# Side-chain replacements in a minibinder against ribosomal protein bS16

The starting design is an 87-residue helical minibinder that lays its third helix across bS16, a protein of the bacterial small ribosomal subunit, with helices 2 and 4 supporting it on either side.

Target sequence: MAVKIRLKRIGRRHQPSYRIVVVEEAKPRGGAVVEDLGFFNPLEDRLEVDKARALEWLLRGAKPSETARSLLSRLGVMEEWHKTRTRSAGPKVQGSQVQEGSQNR

Starting binder sequence: PSEEELVEKYAKEFDEILKEAAKKAKDPKIADAFRYSIELVEKYGKTPKMLINIIYLAMSDADAAGKPNLTKEMKKLVKALEKVEAL

Here is the predicted structure of the unmutated complex.
């Protein structure tokens, strides 16, 4: 089952605030929250996210909304996600990939 | 152009987008959210960072309204302002 990372509005008119949450993709907006990753208070320029948990969900294939992606990029999480994929993910290829010289002609 | 001039330009463009979005919104709560973003731009939209934060607010509202083209339009302004901030 696919999950999304999106913002959920919770603040009042004078103090807009958003939770950054993981939700199941099959749920309409307002569906159950799988995990609460943090918050964004734009007028206070406060953005606090559990980066380790956000990275873990991204590595599991969670799809961030455009807004969530932008905020996570601001925190360096998207950069760390790219580094983690290239450093430790399957492309490293512990020889499970075909050795190029051994399979050719 | 100066940073202030570019921010003012993009704030005006965003204001126009918000006014049009508020007119088109069928749900009164969504229309009100876009009008509130107009107020925030007037009060706080004087720097690239604050204007970007206000645009993120509106992008979340556009996402909630199921308006992905509107969200993409707003994101173009964020990208433009990020270039201004980088200068």
């Amino acid at each position: 089952m696919a999950v999304k990372i999106r913002l959920k509005r919770i603040g009042r008119r004078h103090q807009p605030s958003y939770r950054i949450v993981v939700v199941e993709e099959a749920k309409p907006r307002g569906g159950a929250v799988v995990e609460d990753l943090g918050f964004f208070n734009p007028l206070e320029d406060r953005l606090e996210v559990d980066k380790a948990r956000a990275l873990e969900w991204l590595l599991r294939g969670a799809k961030p909304s455009e807004t969530a992606r932008s905020l996570l990029s601001r925190l360096g999480v998207m950069e760390e996600w790219h580094k983690t994929r290239t450093r430790s993910a399957g492309p490293k290829v512990q020889g499970s990939q075909v050795q190029e010289g051994s399979q050719n002609r | 152009p100066s940073e202030e001039e570019l921010v003012e330009k993009y704030a005006k463009e965003f204001d126009e987008i918000l006014k049009e979005a508020a007119k088109k919104a069928k749900d009164p709560k969504i229309a009100d959210a876009f009008r509130y973003s107009i107020e925030l731009v007037e009060k706080y939209g004087k720097t690239p960072k604050m204007l970007i934060n206000i645009i993120y607010l509106a992008m979340s509202d556009a996402d909630a309204a199921g308006k992905p083209n509107l969200t993409k339009e707003m994101k173009k302004l964020v990208k433009a302002l990020e270039k201004v901030e980088a200068l």

On helix 3, binder Y56 rests against target F40, S70 and L71, binder L57 covers target P16, Y18 and P42, and binder S60 sits against target L7 and Y18. Around this largely nonpolar center, binder D32, K49 and K75 form salt bridges with target R13, D45 and E66, respectively.

All structures and outcomes here are computed, and none has been measured in an experiment. Each step makes one or more replacements in the parent, the best binder so far, and is compared with it.

## Step 1: N53I/D61F/K75Y

N53I/D61F/K75Y comes out far behind in the prediction. In the parent, N53 hydrogen-bonds to target D45, R74 and the P42 backbone, D61 hydrogen-bonds to target Y18, and K75 pairs with target E66. The variant cannot be docked reliably. Stripping out these polar links is a likely cause, though no single replacement can be blamed.

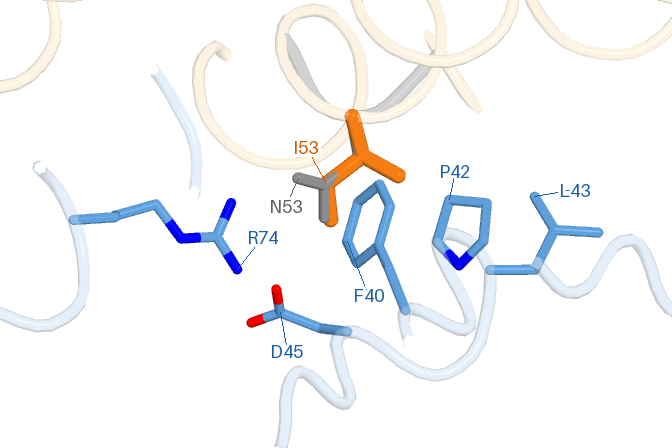
N53I near target F40, P42, D45 and R74, overlaid on the parent's pose, with the old side chain gray, the new one orange and target residues blue. Dashes in these pictures mark polar contacts in a single prediction; some don't hold up in repeat predictions, and the text doesn't count them.

## Step 2: G66E

G66E leaves predicted affinity about the same. The binder's loop glycine has no lasting contact with the target, and glutamate only grazes target P28 and R29. A salt bridge appears between binder E39 and target R13 without evident benefit, and the starting design remains the parent.

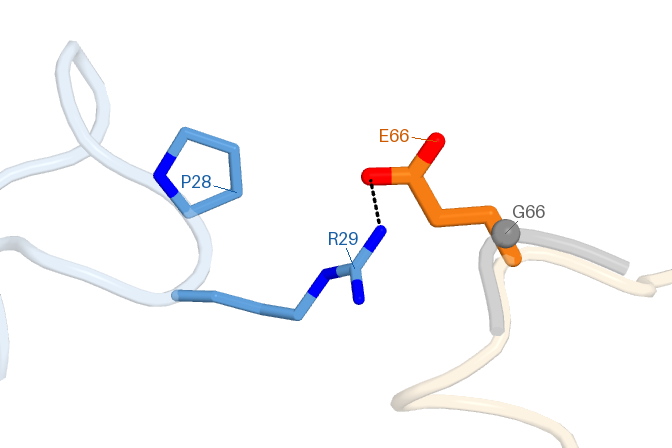
G66E beside target P28 and R29.

## Step 3: M59S/A64D/A65D

M59S/A64D/A65D comes out level with the parent in silico and is not kept. On helix 3, M59 lies against target E66 and T67, whereas serine hydrogen-bonds to T67, perhaps an even trade. Binder position 64 only brushes target R29 before and after, and position 65 stays out of contact.

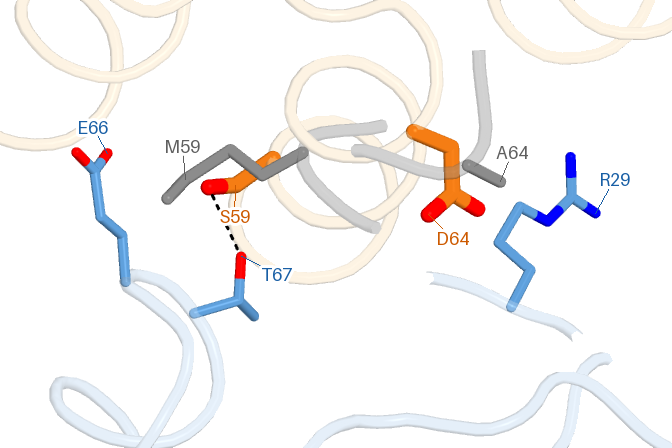
M59S and A64D with target R29, E66 and T67.

## Step 4: D32T/K49L/Y56E

The calculation strongly disfavors D32T/K49L/Y56E. The first two replacements remove the charges that pair with target R13 and D45, and the third swaps the ring lying on target F40, S70 and L71 for a carboxylate. No dependable binding mode emerges. Burying a charge on that patch is probably costly, but the lost salt bridges may matter too.

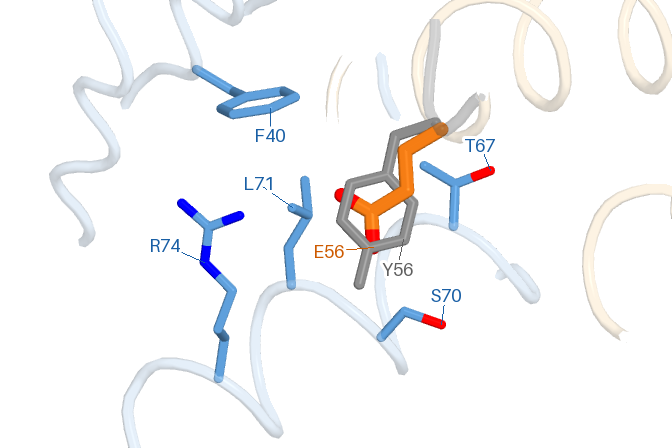
Y56E overlaid on the parent's pose, among target F40, S70, L71 and R74.

## Step 5: Y44W/N53V/A64L

Predicted affinity falls sharply with Y44W/N53V/A64L. Binder Y44, which leans on target L43, and A64, near target R29, both become bulkier, while valine cannot make the hydrogen bonds of N53 to target P42, D45 and R74. The variant finds no settled position, which could reflect crowding, lost polar contacts or both.

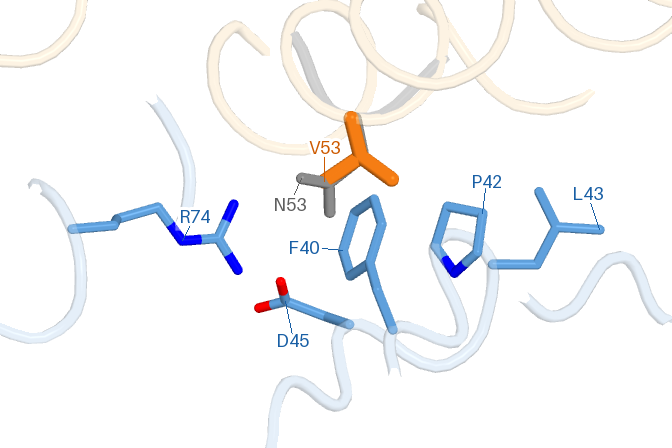
N53V overlaid on the parent's pose, near target F40, P42, D45 and R74.

## Step 6: M50S/A64S/M74Q

M50S/A64S/M74Q comes out far ahead in the prediction and becomes the parent. Where alanine merely skimmed target R29, binder S64 hydrogen-bonds to the backbone of target L7 and R9. Binder S50 gives up the methionine's contact with target L43, and position 74 on helix 4 has no steady target contact in either form.

The binder also shifts. Its L57 gains contact with target L43 and its D63 with target T67, while its Y44, K49 and N53 no longer rest on target L43, D45 and F40, respectively. A small hydroxyl is well suited to reaching exposed backbone, so S64 is an attractive explanation, but the replacements arrive together and share the credit.

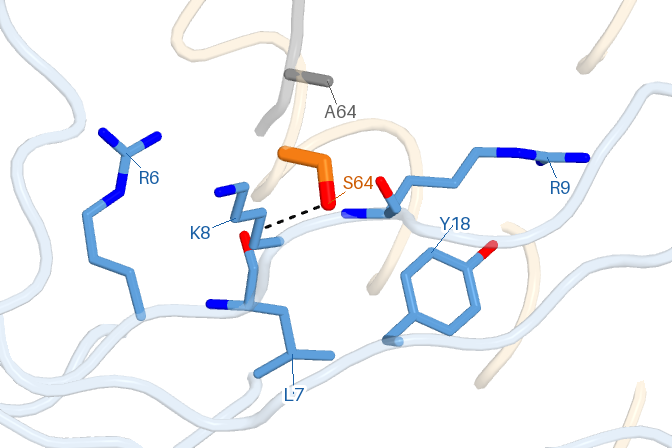
A64S with target R6, L7, K8, R9 and Y18, the old binder overlaid on the new pose.

## Step 7: Y56I

Y56I is predicted to impair binding severely. The parent's tyrosine spans target F40, S70, L71 and R74, while isoleucine reaches only F40 and T67. Binder S64 also loses its bonds to the target L7 and R9 backbone, and new contacts with target Y18 and E66 do not compensate. A short, branched side chain seems unable to cover this patch.

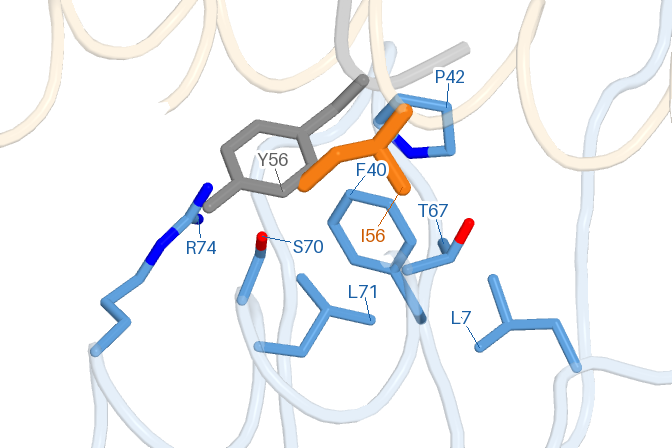
Y56I among target F40, T67, S70, L71 and R74.

## Step 8: Y36F/I52R/D63T

Y36F/I52R/D63T underperforms by a wide margin in silico. In the parent, Y36 touches target H14, I52 has no steady target contact, and D63 fits against target L7 and T67 while hydrogen-bonding to target S65 and, through its own backbone, R6. The variant has no trustworthy placement. Disturbing the D63 network is one plausible cause, though the other replacements cannot be excluded.

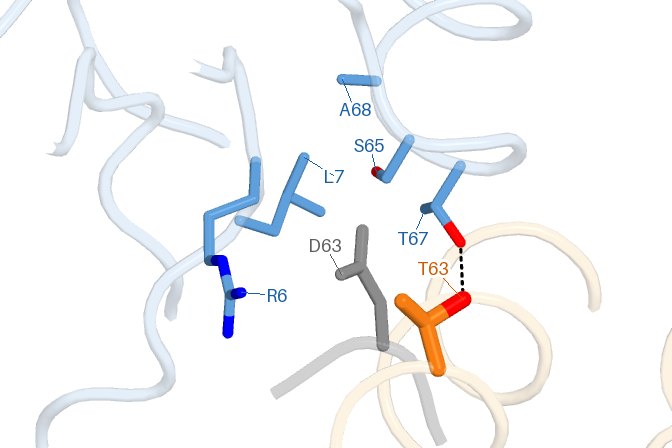
D63T with target R6, L7, S65 and T67.

## Step 9: S60V/D61W/S64W

With S60V/D61W/S64W, predicted affinity falls steeply. Binder S60 and D61 both contact target Y18, D61 also pairs with target R9, and S64 bonds to the target backbone. All become larger and less polar, and no convincing complex results. This stretch of helix 3 probably lies too close to the target for so much bulk.

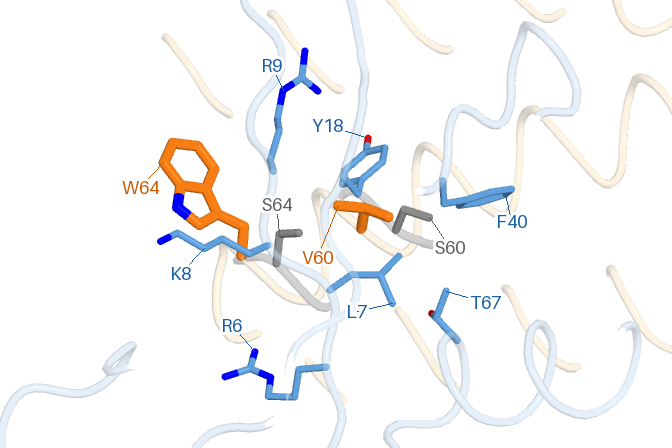
S64W and S60V overlaid on the parent's pose, near target R6, L7, R9 and Y18.

## Step 10: N53L

N53L is heavily disfavored by the calculation. Since the shift in step 6, binder N53 only grazes target P42, L43 and D45. Leucine settles against D45, and binder Y36 and K49 gain contacts, but S64 loses its bond to the target L7 backbone. A nonpolar group beside a carboxylate may be a poor exchange for that bond.

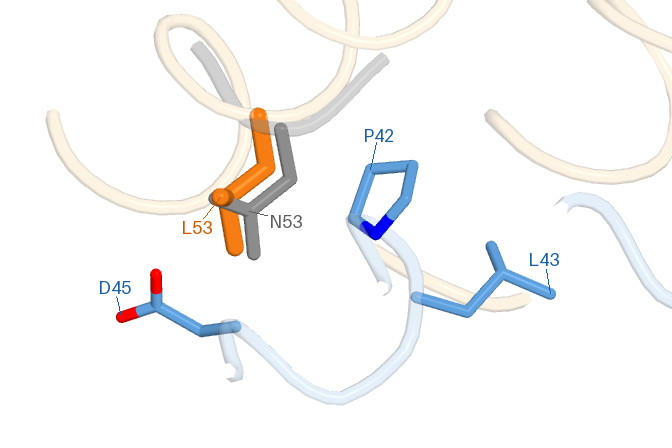
N53L beside target P42, L43 and D45.

## Step 11: Y56W

Y56W lands far behind the parent in the prediction. Tryptophan meets the same target residues as tyrosine: F40, S70, L71 and R74. The differences lie elsewhere, as binder L40 leaves target L43 and binder S64 loses its bond to the target L7 backbone. The larger ring may fit locally only by unseating other parts of the interface.

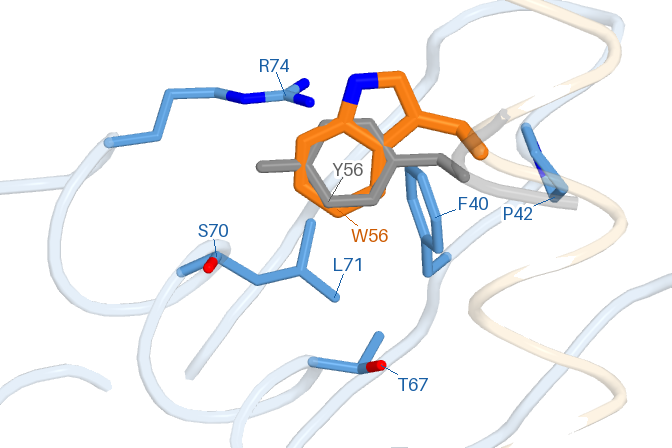
Y56W among target F40, S70, L71 and R74.

## Step 12: V78H

V78H is predicted to improve binding and is carried forward in the new parent. On helix 4, valine scarcely reaches target E66, whereas histidine lies against it. A longer, polar side chain plausibly suits this acidic neighbor. Helix 2 also closes around target R13, with binder D32 and Y36 resting against it and E39 forming a salt bridge, so part of the gain may be indirect.

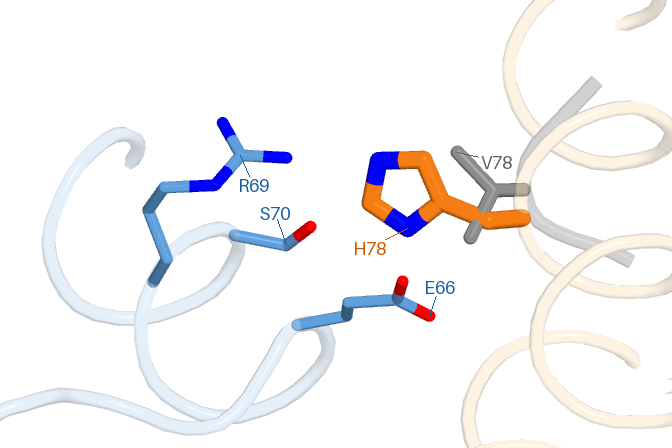
V78H with target E66, R69 and S70.

## Step 13: A65S/Q74M/H78V

A65S/Q74M/H78V greatly underperforms the new parent in silico. It removes the histidine lying on target E66 and alters binder A65 and Q74, which lightly touch target R6 and E66. The variant cannot be placed with confidence. H78V alone would simply restore the previous parent, which does dock, so one or both of the other replacements probably contribute, in a way their slight contacts do not explain.

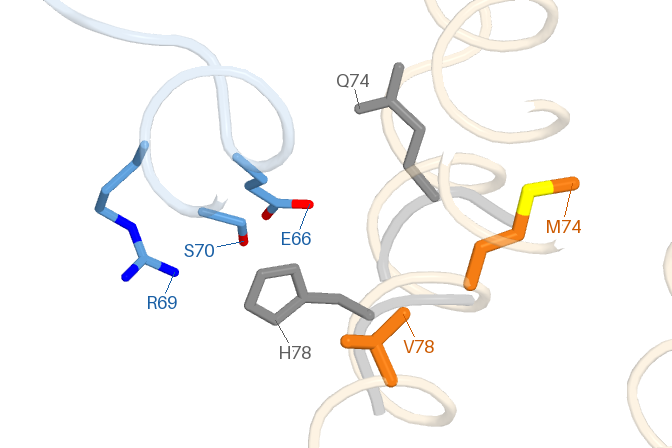
H78V and Q74M overlaid on the parent's pose, near target E66, R69 and S70.

## Step 14: A33T/S60A/D63A

A large fall in predicted affinity follows A33T/S60A/D63A. Binder A33 is at the fringe near target R9, and S60 sits against target Y18. D63 has the most to lose, including a salt bridge to target R6 and hydrogen bonds to target S65 and the L7 backbone. Removing its carboxylate may be why no clear binding mode remains, although that change is not tested alone.

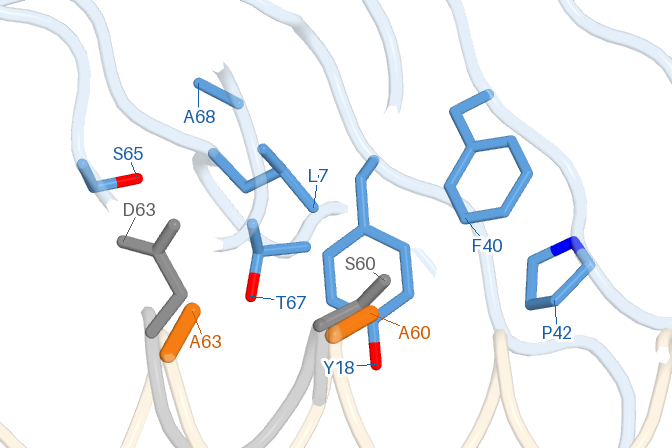
D63A and S60A with target L7, Y18, S65 and T67.

## Step 15: Y36N/S60E/H78M

Y36N/S60E/H78M is strongly disfavored in the calculation. Binder N36 keeps contact with target R13 but not H14, and M78 hardly reaches target E66. Binder E60 leaves target Y18 for R6, L7, S65 and T67, the partners of D63 in the parent. The binder shifts, pulling its L57 off target L43 and its M59 off target T67. The glutamate's new bonds may therefore come at the expense of a better overall fit.

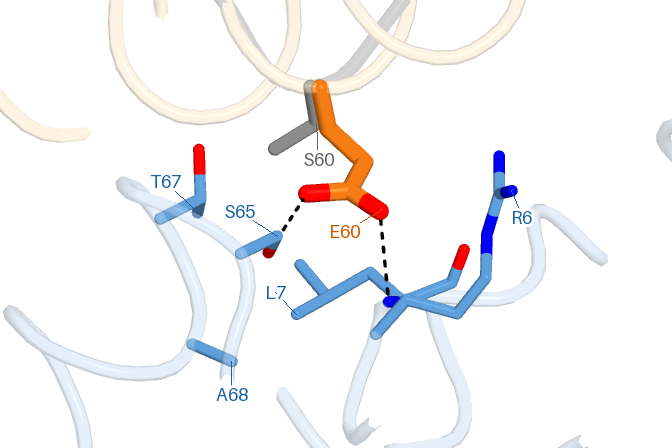
S60E with target R6, L7, S65 and T67, the old binder overlaid on the new pose.

## Step 16: I30E/S60Y/S64W

The prediction puts I30E/S60Y/S64W far behind. Binder I30 only skims target R9, but S60 nestles against target Y18 and S64 hydrogen-bonds with target R6, L7 and R9. With both serines replaced by large rings, docking is unreliable. As in step 9, crowding along helix 3 is a reasonable inference.

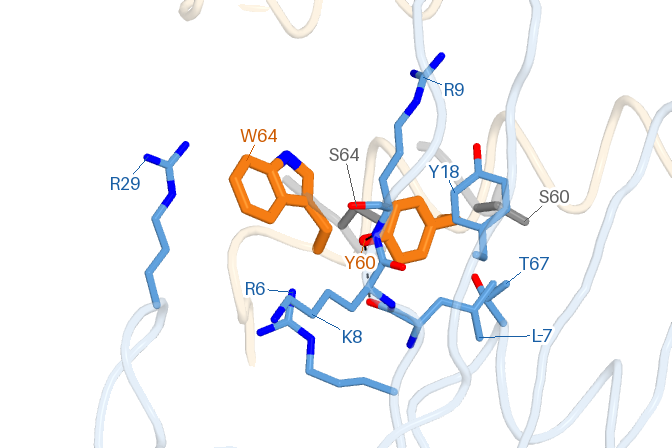
S60Y and S64W with target R6, L7, R9 and Y18.

## Step 17: N53E

N53E is expected to impair binding greatly. Glutamate trades the asparagine's light contacts with target P42, L43 and D45 for a salt bridge to target R74. Meanwhile, binder K49 loses its salt bridge to target D45, and binder D63 loses its pairing with target R6 and its close fit against L7. The new ion pair appears to cost more than it brings.

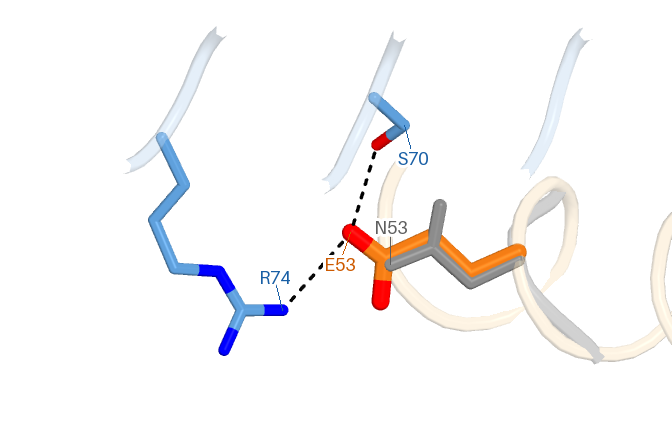
N53E with target S70 and R74, the old binder overlaid on the new pose.

## Step 18: Y56M

Y56M underperforms in silico, though less severely than Y56I or Y56W did against their parent. Methionine retains the contacts with target F40, L71 and R74 but misses S70. Its flexible chain may follow the patch without covering it as fully as tyrosine does.

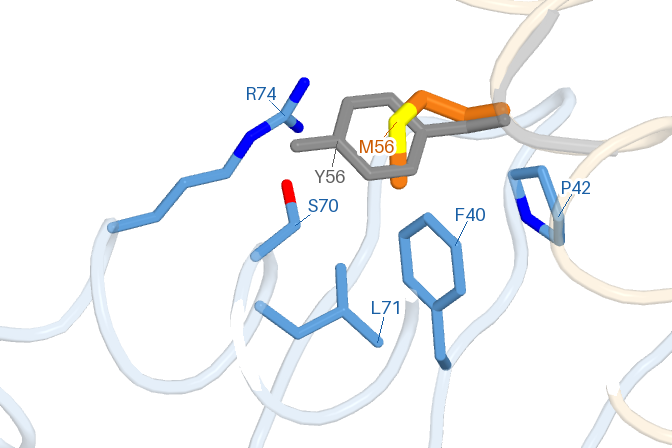
Y56M among target F40, S70, L71 and R74.

## The resulting design: M50S/A64S/M74Q/V78H

The best design overall is the one from step 12, which adds V78H to the replacements of step 6. It comes out far ahead of the starting design in the prediction, and its interface is modelled with confidence.

Final binder sequence: PSEEELVEKYAKEFDEILKEAAKKAKDPKIADAFRYSIELVEKYGKTPKSLINIIYLAMSDADSAGKPNLTKEQKKLHKALEKVEAL

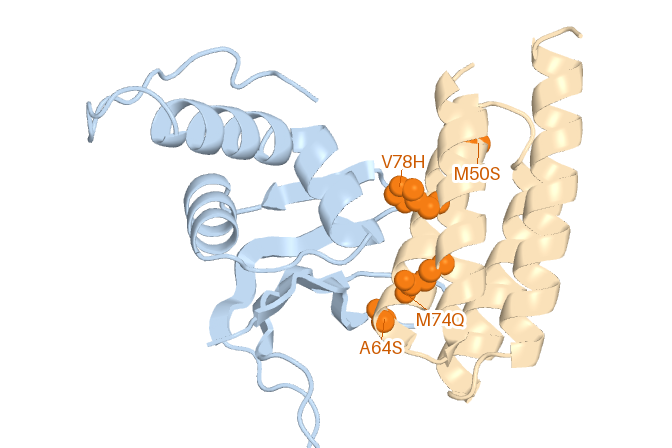
The whole final complex, with the target pale blue, the binder pale orange and side chains that differ from the start as orange spheres.

## What bS16 wants from a binder

The predictions favor an interface carried by helix 3. At binder position 56 they prefer tyrosine against target F40, S70, L71 and R74, over isoleucine, tryptophan or methionine. Binder L57, never varied, supplies nonpolar contact with target P16, Y18, P42 and L43. Position 53 does best as a neutral, polar asparagine, despite its light contacts.

Further along the helix, the favored pattern is small serines at 60 and 64 and aspartates at 61 and 63. Together they meet target Y18, the charges of R6 and R9, the S65 hydroxyl and the backbone of L7 and R9. Support for this pattern comes from combined replacements, so each residue's share is uncertain. At the edges, the best model has histidine at 78 against target E66, binder D32, Y36 and E39 around target R13, and binder K49 paired with target D45.

The calculations argue against bulk at binder positions 60 and 64, removal of the aspartates at 61 and 63, and nonpolar or acidic side chains at 53. They also caution against any new local contact that loosens the binder's hold on the target segment from R6 to R9.